Client: My target is the HPr phosphorylation-site protein of the phosphotransferase system, from Clostridia: MYCTDIFLPNLEDVKNFVDMTSKYKSLPINLVSDKYVIDAHSIIGIISLDITKPIALKIDSEDVPQSFLVDIEPYIYKNA

My starting minibinder is: MSEEEERAIKIGKRIYNKLKSGEADENYEFAELMSKEEFDRKLKKLPNYMLETISKVIKEARRKPFEEIRKVIAEEFREELEAIP

Modelled complex:
Amino acid sequence: MYCTDIFLPNLEDVKNFVDMTSKYKSLPINLVSDKYVIDAHSIIGIISLDITKPIALKIDSEDVPQSFLVDIEPYIYKNA
Amino acid sequence: MSEEEERAIKIGKRIYNKLKSGEADENYEFAELMSKEEFDRKLKKLPNYMLETISKVIKEARRKPFEEIRKVIAEEFREELEAIP
């Protein structure tokens, strides 16, 4: 399982993030915030979260492409 | 406030009232003709003020299933979603 924290503080970041995840439709990317678990491919799910704070990203897969790890880097929350 | 922003707010109030009252339509004709992928693609192209209205409505109506919320949004923003190629 791959786990990291991401930060999407505005709608433009949200839109860009969803454009990125759309390249990985077969990858089971989940976002977790408070009690909510949503599909990272779903913009409506993402905008339902509190985007003013970091969101946990979880992928339950053994085969996370290296290209995804590169693509996710701009969104990774750096102030843990 | 622009006329477009006022319209989005009015639509948002309608969505909220539908979800709150439990009177959400059982017939989502437009929403069911559009795939989830097509809905998401069009939603991303809406102006940010519309997405902000949608976000607020979802957070206020959190008791409802996500699929019901999605379908009501699609029906109430039909004109805007149909205008996106």

How does it sit?

Consultant: All structures and binding outcomes here are computed estimates, not measurements. The binder's helices 3 and 4 cover a hydrophobic patch formed by target I43, I44 and I47, using F39, L43, I54 and I58, with F66 joining from helix 5. Around it, binder K44 forms a salt bridge with target D19, and binder N48 hydrogen-bonds to target E12 and K15.

Client: What if the binder swaps I to R at position 58 and R to E at position 70?

Consultant: Predicted binding is far weaker, with no reliable pose. Binder I58 rests against target I44, I47 and S48, where burying a charge is probably costly, though the other swap may contribute.

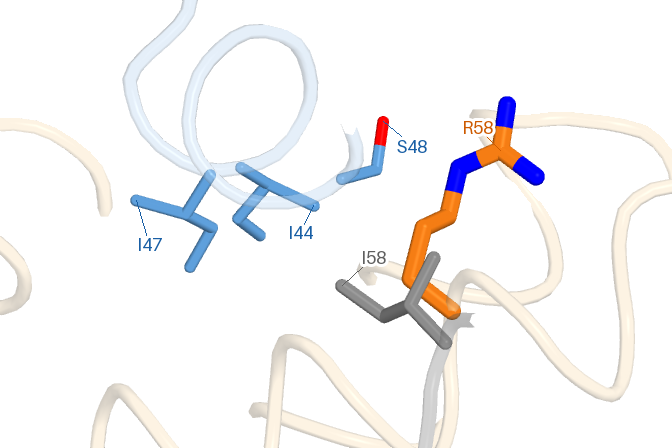
I to R at position 58, old side chain gray and new orange, beside target I44, I47 and S48 in blue. Here and below, any dashes link polar atoms that lie close in one sampled model; only those that persist from model to model count as bonds in the text.

Client: And D to E at position 40, with R to D at position 63?

Consultant: This variant is predicted to bind better and becomes the parent sequence. In helix 3, D40 simply touches target S42, whereas the longer E40 hydrogen-bonds to it and to the target's I43 backbone. Reach plausibly helps, as binder position 63 makes no lasting contact.

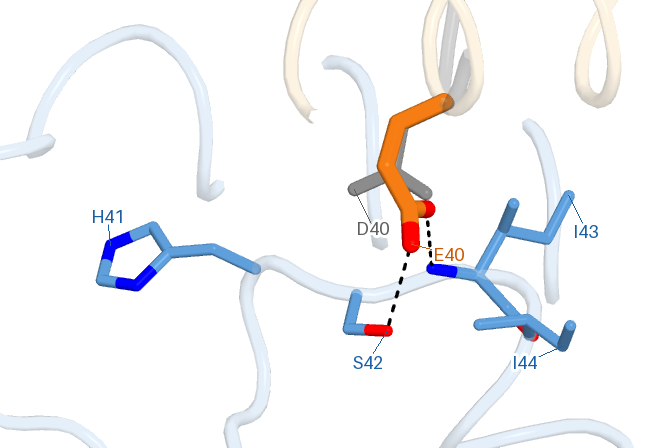
D to E at position 40, near target S42 and I43.

Client: What about E to F at position 40, I to V at position 54 and R to Q at position 62?

Consultant: It is predicted to bind far worse, and its placement is uncertain. Phenylalanine cannot make glutamate's hydrogen bonds, and the other swaps alter residues touching target I47 and Y36, so blame may be shared.

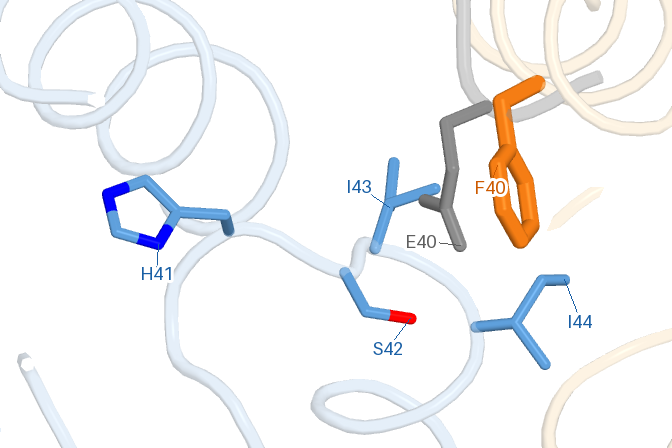
E to F at position 40, near target S42 and I43.

Client: L to K at position 43, L to V at position 46 and F to L at position 66?

Consultant: Much weaker binding is predicted, without a dependable pose. Binder L43 nestles against target I43 and I44, likely a poor home for charged lysine.

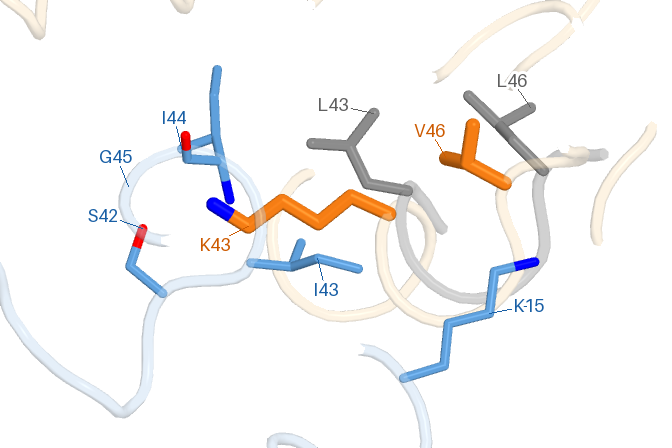
L to K at position 43 and L to V at position 46, overlaid on the parent's pose near target K15, I43 and I44.

Client: K to R at position 10, F to Y at position 30 and F to M at position 66?

Consultant: Predicted binding is stronger, so all three enter the parent sequence. Only position 66 steadily touches the target, at I44 both before and after. Flexible methionine may fit more comfortably, but the contacts don't explain the gain.

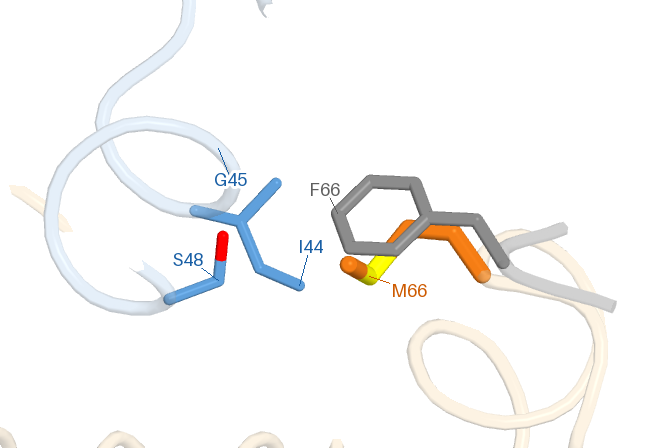
F to M at position 66, near target I44.

Client: How about K to R at position 59, K to L at position 64 and R to K at position 70?

Consultant: That is predicted to bind worse. In helix 4, R59 still touches target S48 but lacks lysine's hydrogen bond to the target's L49 backbone. Binder K70 settles against target I44, while binder M66 loses that contact.

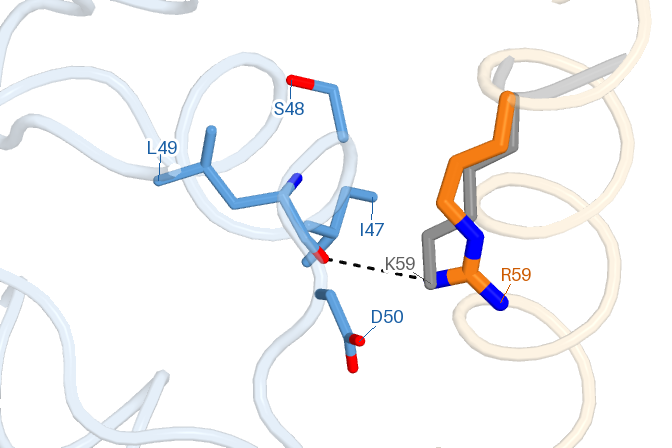
K to R at position 59, near target S48 and L49.

Client: I to V at position 15, K to F at position 36 and E to K at position 60?

Consultant: Stronger binding is predicted, making this the parent sequence. Unlike lysine, F36 in helix 3 lies against target I44, plausibly extending the hydrophobic cover. The other two positions make no consistent contact.

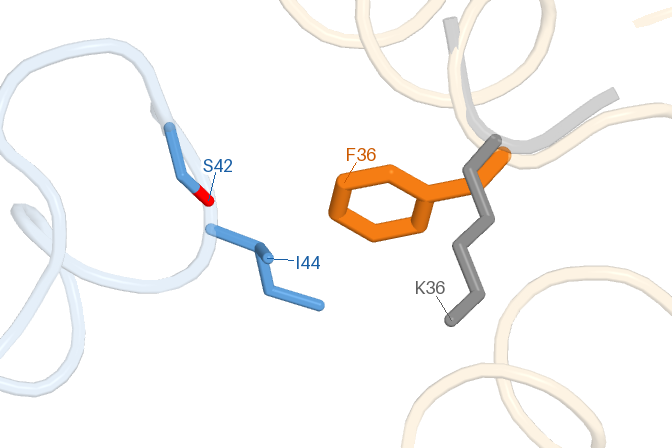
K to F at position 36, near target S42 and I44.

Client: E to K at position 4, K to R at position 59 and R to K at position 70?

Consultant: Predicted binding is weaker. Binder R59 now bonds to the backbone of target I47 as well as L49, and binder position 70 loses only a faint touch, so the contacts offer little explanation.

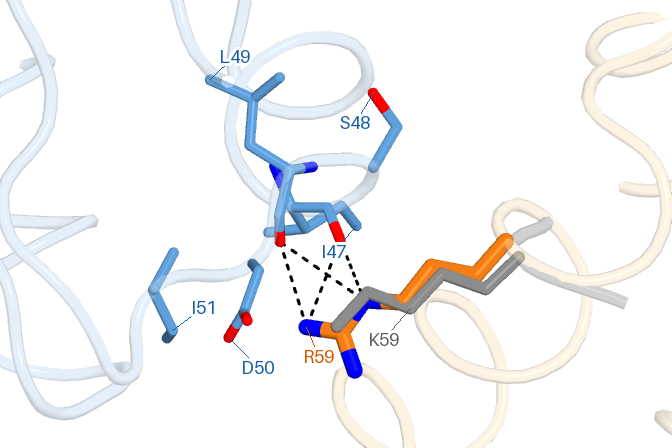
K to R at position 59, near target I47, S48 and L49.

Client: What of K to V at position 56 and I to A at position 58?

Consultant: The variant is predicted to bind worse. Alanine reaches target S48 but no longer I44 or I47, probably leaving a gap. Binder position 56 has no regular contact either way.

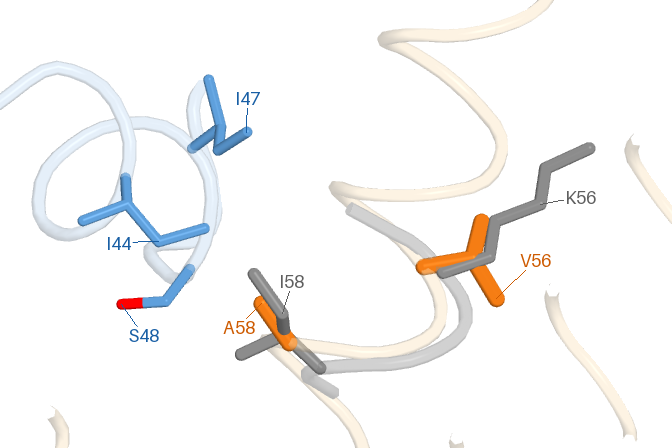
I to A at position 58 and K to V at position 56, with target I44, I47 and S48.

Client: E to M at position 52 and I to Q at position 73?

Consultant: Predicted binding is much weaker. Methionine meets target L11 more fully, but binder I58 loses target I47 and binder M66 loses target I44. Polar glutamine may unsettle the packing of helix 5.

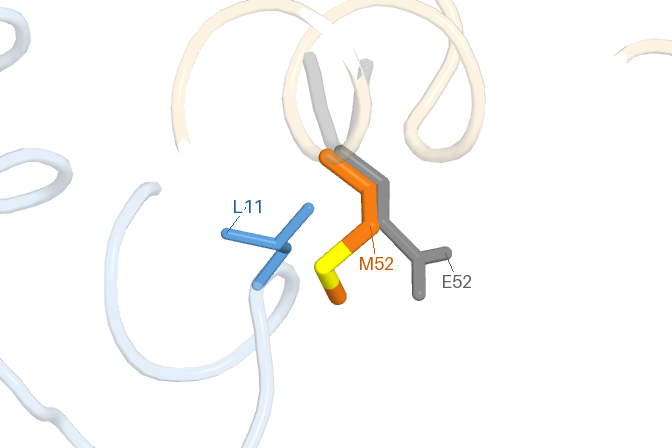
E to M at position 52, near target L11.

Client: F to M at position 36 and E to P at position 40?

Consultant: This pair is predicted to bind far worse. Methionine misses the ring's contact with target I44, and proline gives up hydrogen bonds to target S42 and the backbone of target I43 and I44. Proline may also distort helix 3.

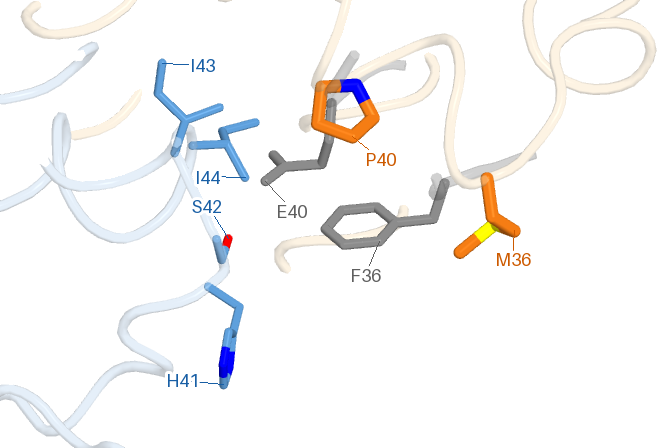
E to P at position 40 and F to M at position 36, near target S42, I43 and I44.

Client: And N to Q at position 48, R to Q at position 70 and I to V at position 73?

Consultant: Far weaker binding is predicted. Binder Q48 still touches target L11 but loses the hydrogen bonds to target E12 and K15. Its extra carbon may misplace the amide, though the helix 5 swaps could also matter.

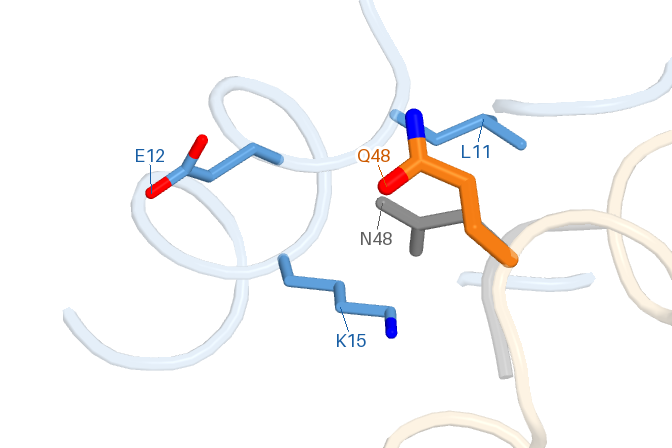
N to Q at position 48, near target L11, E12 and K15.

Client: L to E at position 46 and L to N at position 51?

Consultant: It is predicted to bind much worse, with no trustworthy pose. In the parent sequence, the loop backbone of L46 bonds to target K15, and binder L51 grazes target L11, K15, I43 and I47. Polar replacements may loosen this corner.

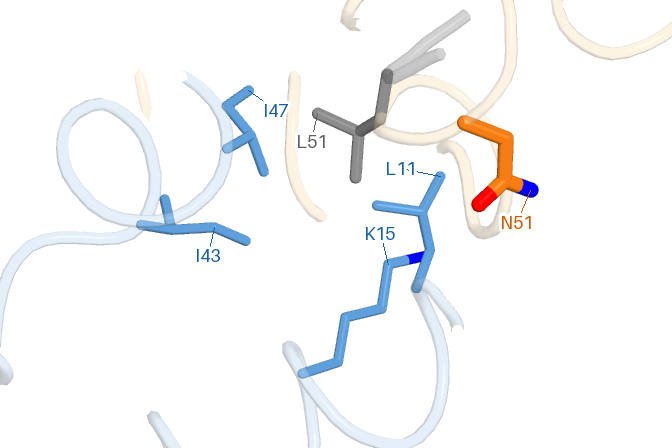
L to N at position 51, overlaid on the parent's pose near target L11, K15, I43 and I47.

Client: K to F at position 44, P to I at position 47 and R to Q at position 62?

Consultant: Predicted binding is far weaker, and no clear pose emerges. Phenylalanine cannot keep the salt bridge to target D19, and glutamine may fall short of target Y36 and S48, but these effects can't be separated.

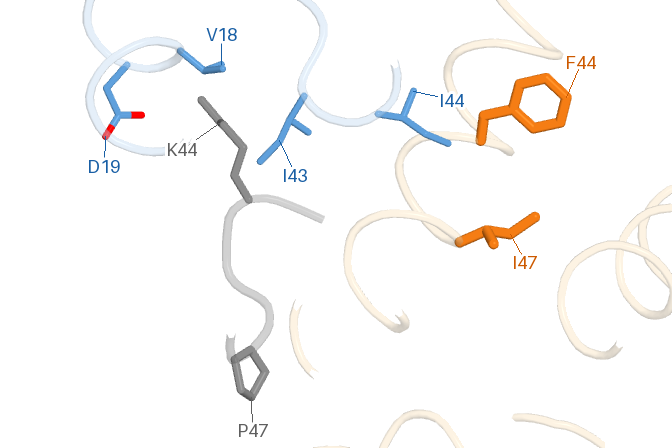
K to F at position 44 and P to I at position 47, overlaid on the parent's pose near target V18, D19 and I43.

Client: F to P at position 36, S to D at position 55 and R to K at position 62?

Consultant: This variant is predicted to bind far worse. Proline loses target I44, and aspartate loses serine's hydrogen bond to the target's I47 backbone. Lysine, lacking arginine's branched tip, keeps neither bond to target Y36 nor S48.

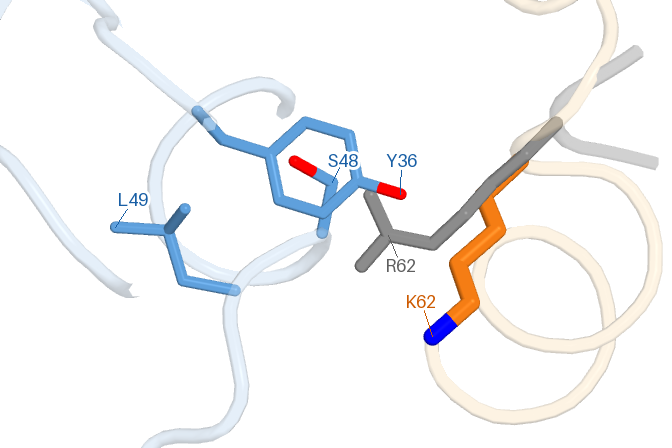
R to K at position 62, near target Y36 and S48.

Client: E to Y at position 40, N to H at position 48 and S to W at position 55?

Consultant: Predicted binding is much weaker, leaving the pose unresolved. All three original residues hydrogen-bond to the target, and rings probably fit those sites poorly.

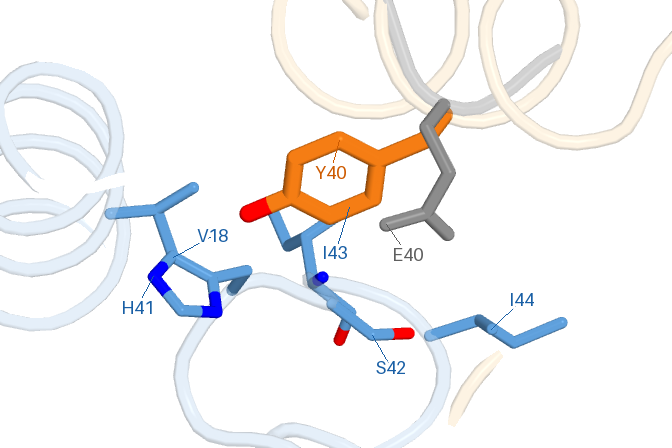
E to Y at position 40, overlaid on the parent's pose near target S42, I43 and I44.

Client: F to S at position 39, K to R at position 44 and S to R at position 55?

Consultant: It is predicted to bind worse. Binder R44 preserves the salt bridge to target D19, so likelier causes are S39 losing target I44 and binder R55 losing the bond to the target's I47 backbone.

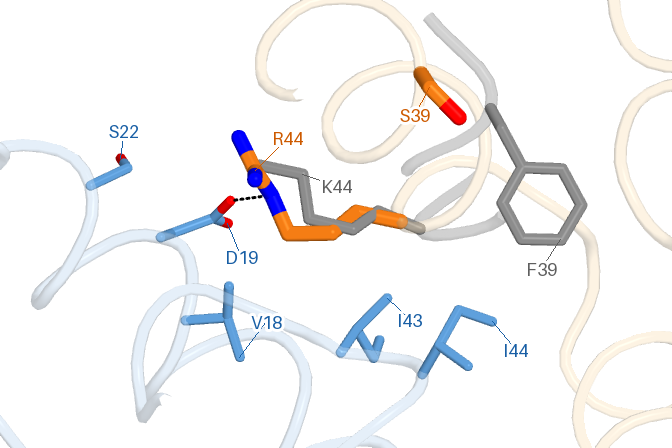
K to R at position 44 and F to S at position 39, near target V18, D19 and I44.

Client: L to V at position 51, E to G at position 52 and I to V at position 58?

Consultant: Predicted binding is essentially unchanged, and the parent sequence stays. Binder V58 keeps target I44 and S48 but loses I47, while binder V51 leans on target L11 and I47, perhaps compensating.

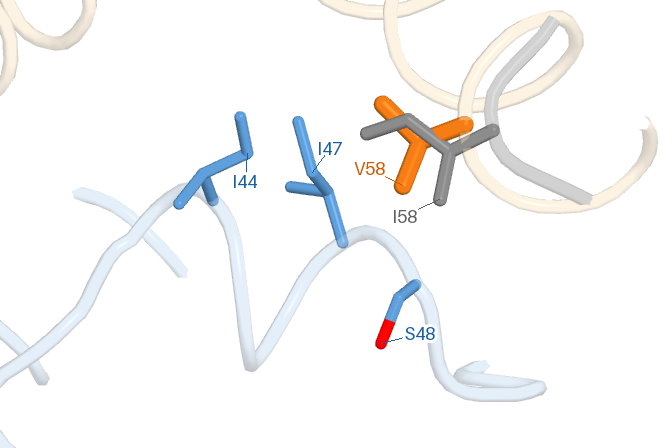
I to V at position 58, near target I44, I47 and S48.

Client: Which design comes out best?

Consultant: The one carrying R10, V15, Y30, F36, E40, K60, D63 and M66, which is predicted to bind far better than the start: MSEEEERAIRIGKRVYNKLKSGEADENYEYAELMSFEEFERKLKKLPNYMLETISKVIKKARDKPMEEIRKVIAEEFREELEAIP

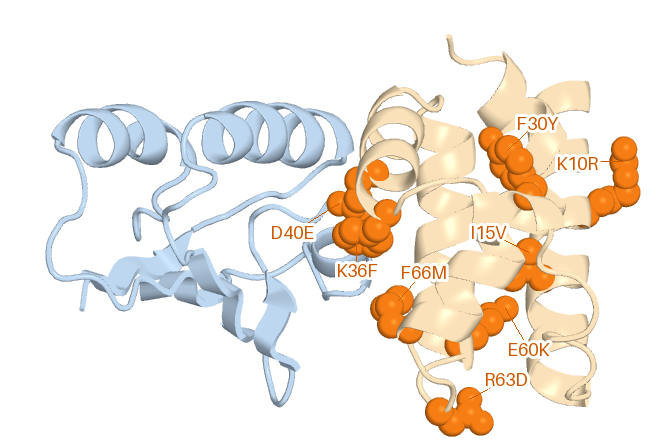
The whole complex, target pale blue and binder pale orange, with side chains that differ from the start as orange spheres.

Client: So what does this target want?

Consultant: The predictions favor hydrophobic cover over target I43, I44 and I47, supplied by binder F36, F39, L43, M66 and a branched side chain at 58. Around that, they favor polar groups of the appropriate reach: glutamate at 40 for target S42 and the neighboring backbone, a positive charge at 44 for target D19, and asparagine at 48 for target E12 and K15. Binder S55, K59 and R62 hold the target's backbone from I47 to L49, with the arginine also engaging target Y36.

They disfavor charges in the hydrophobic patch, tiny residues at binder 39 or 58, proline in helix 3, and rings in place of hydrogen-bonding residues. Because every variant combines swaps, each single-position preference remains an inference.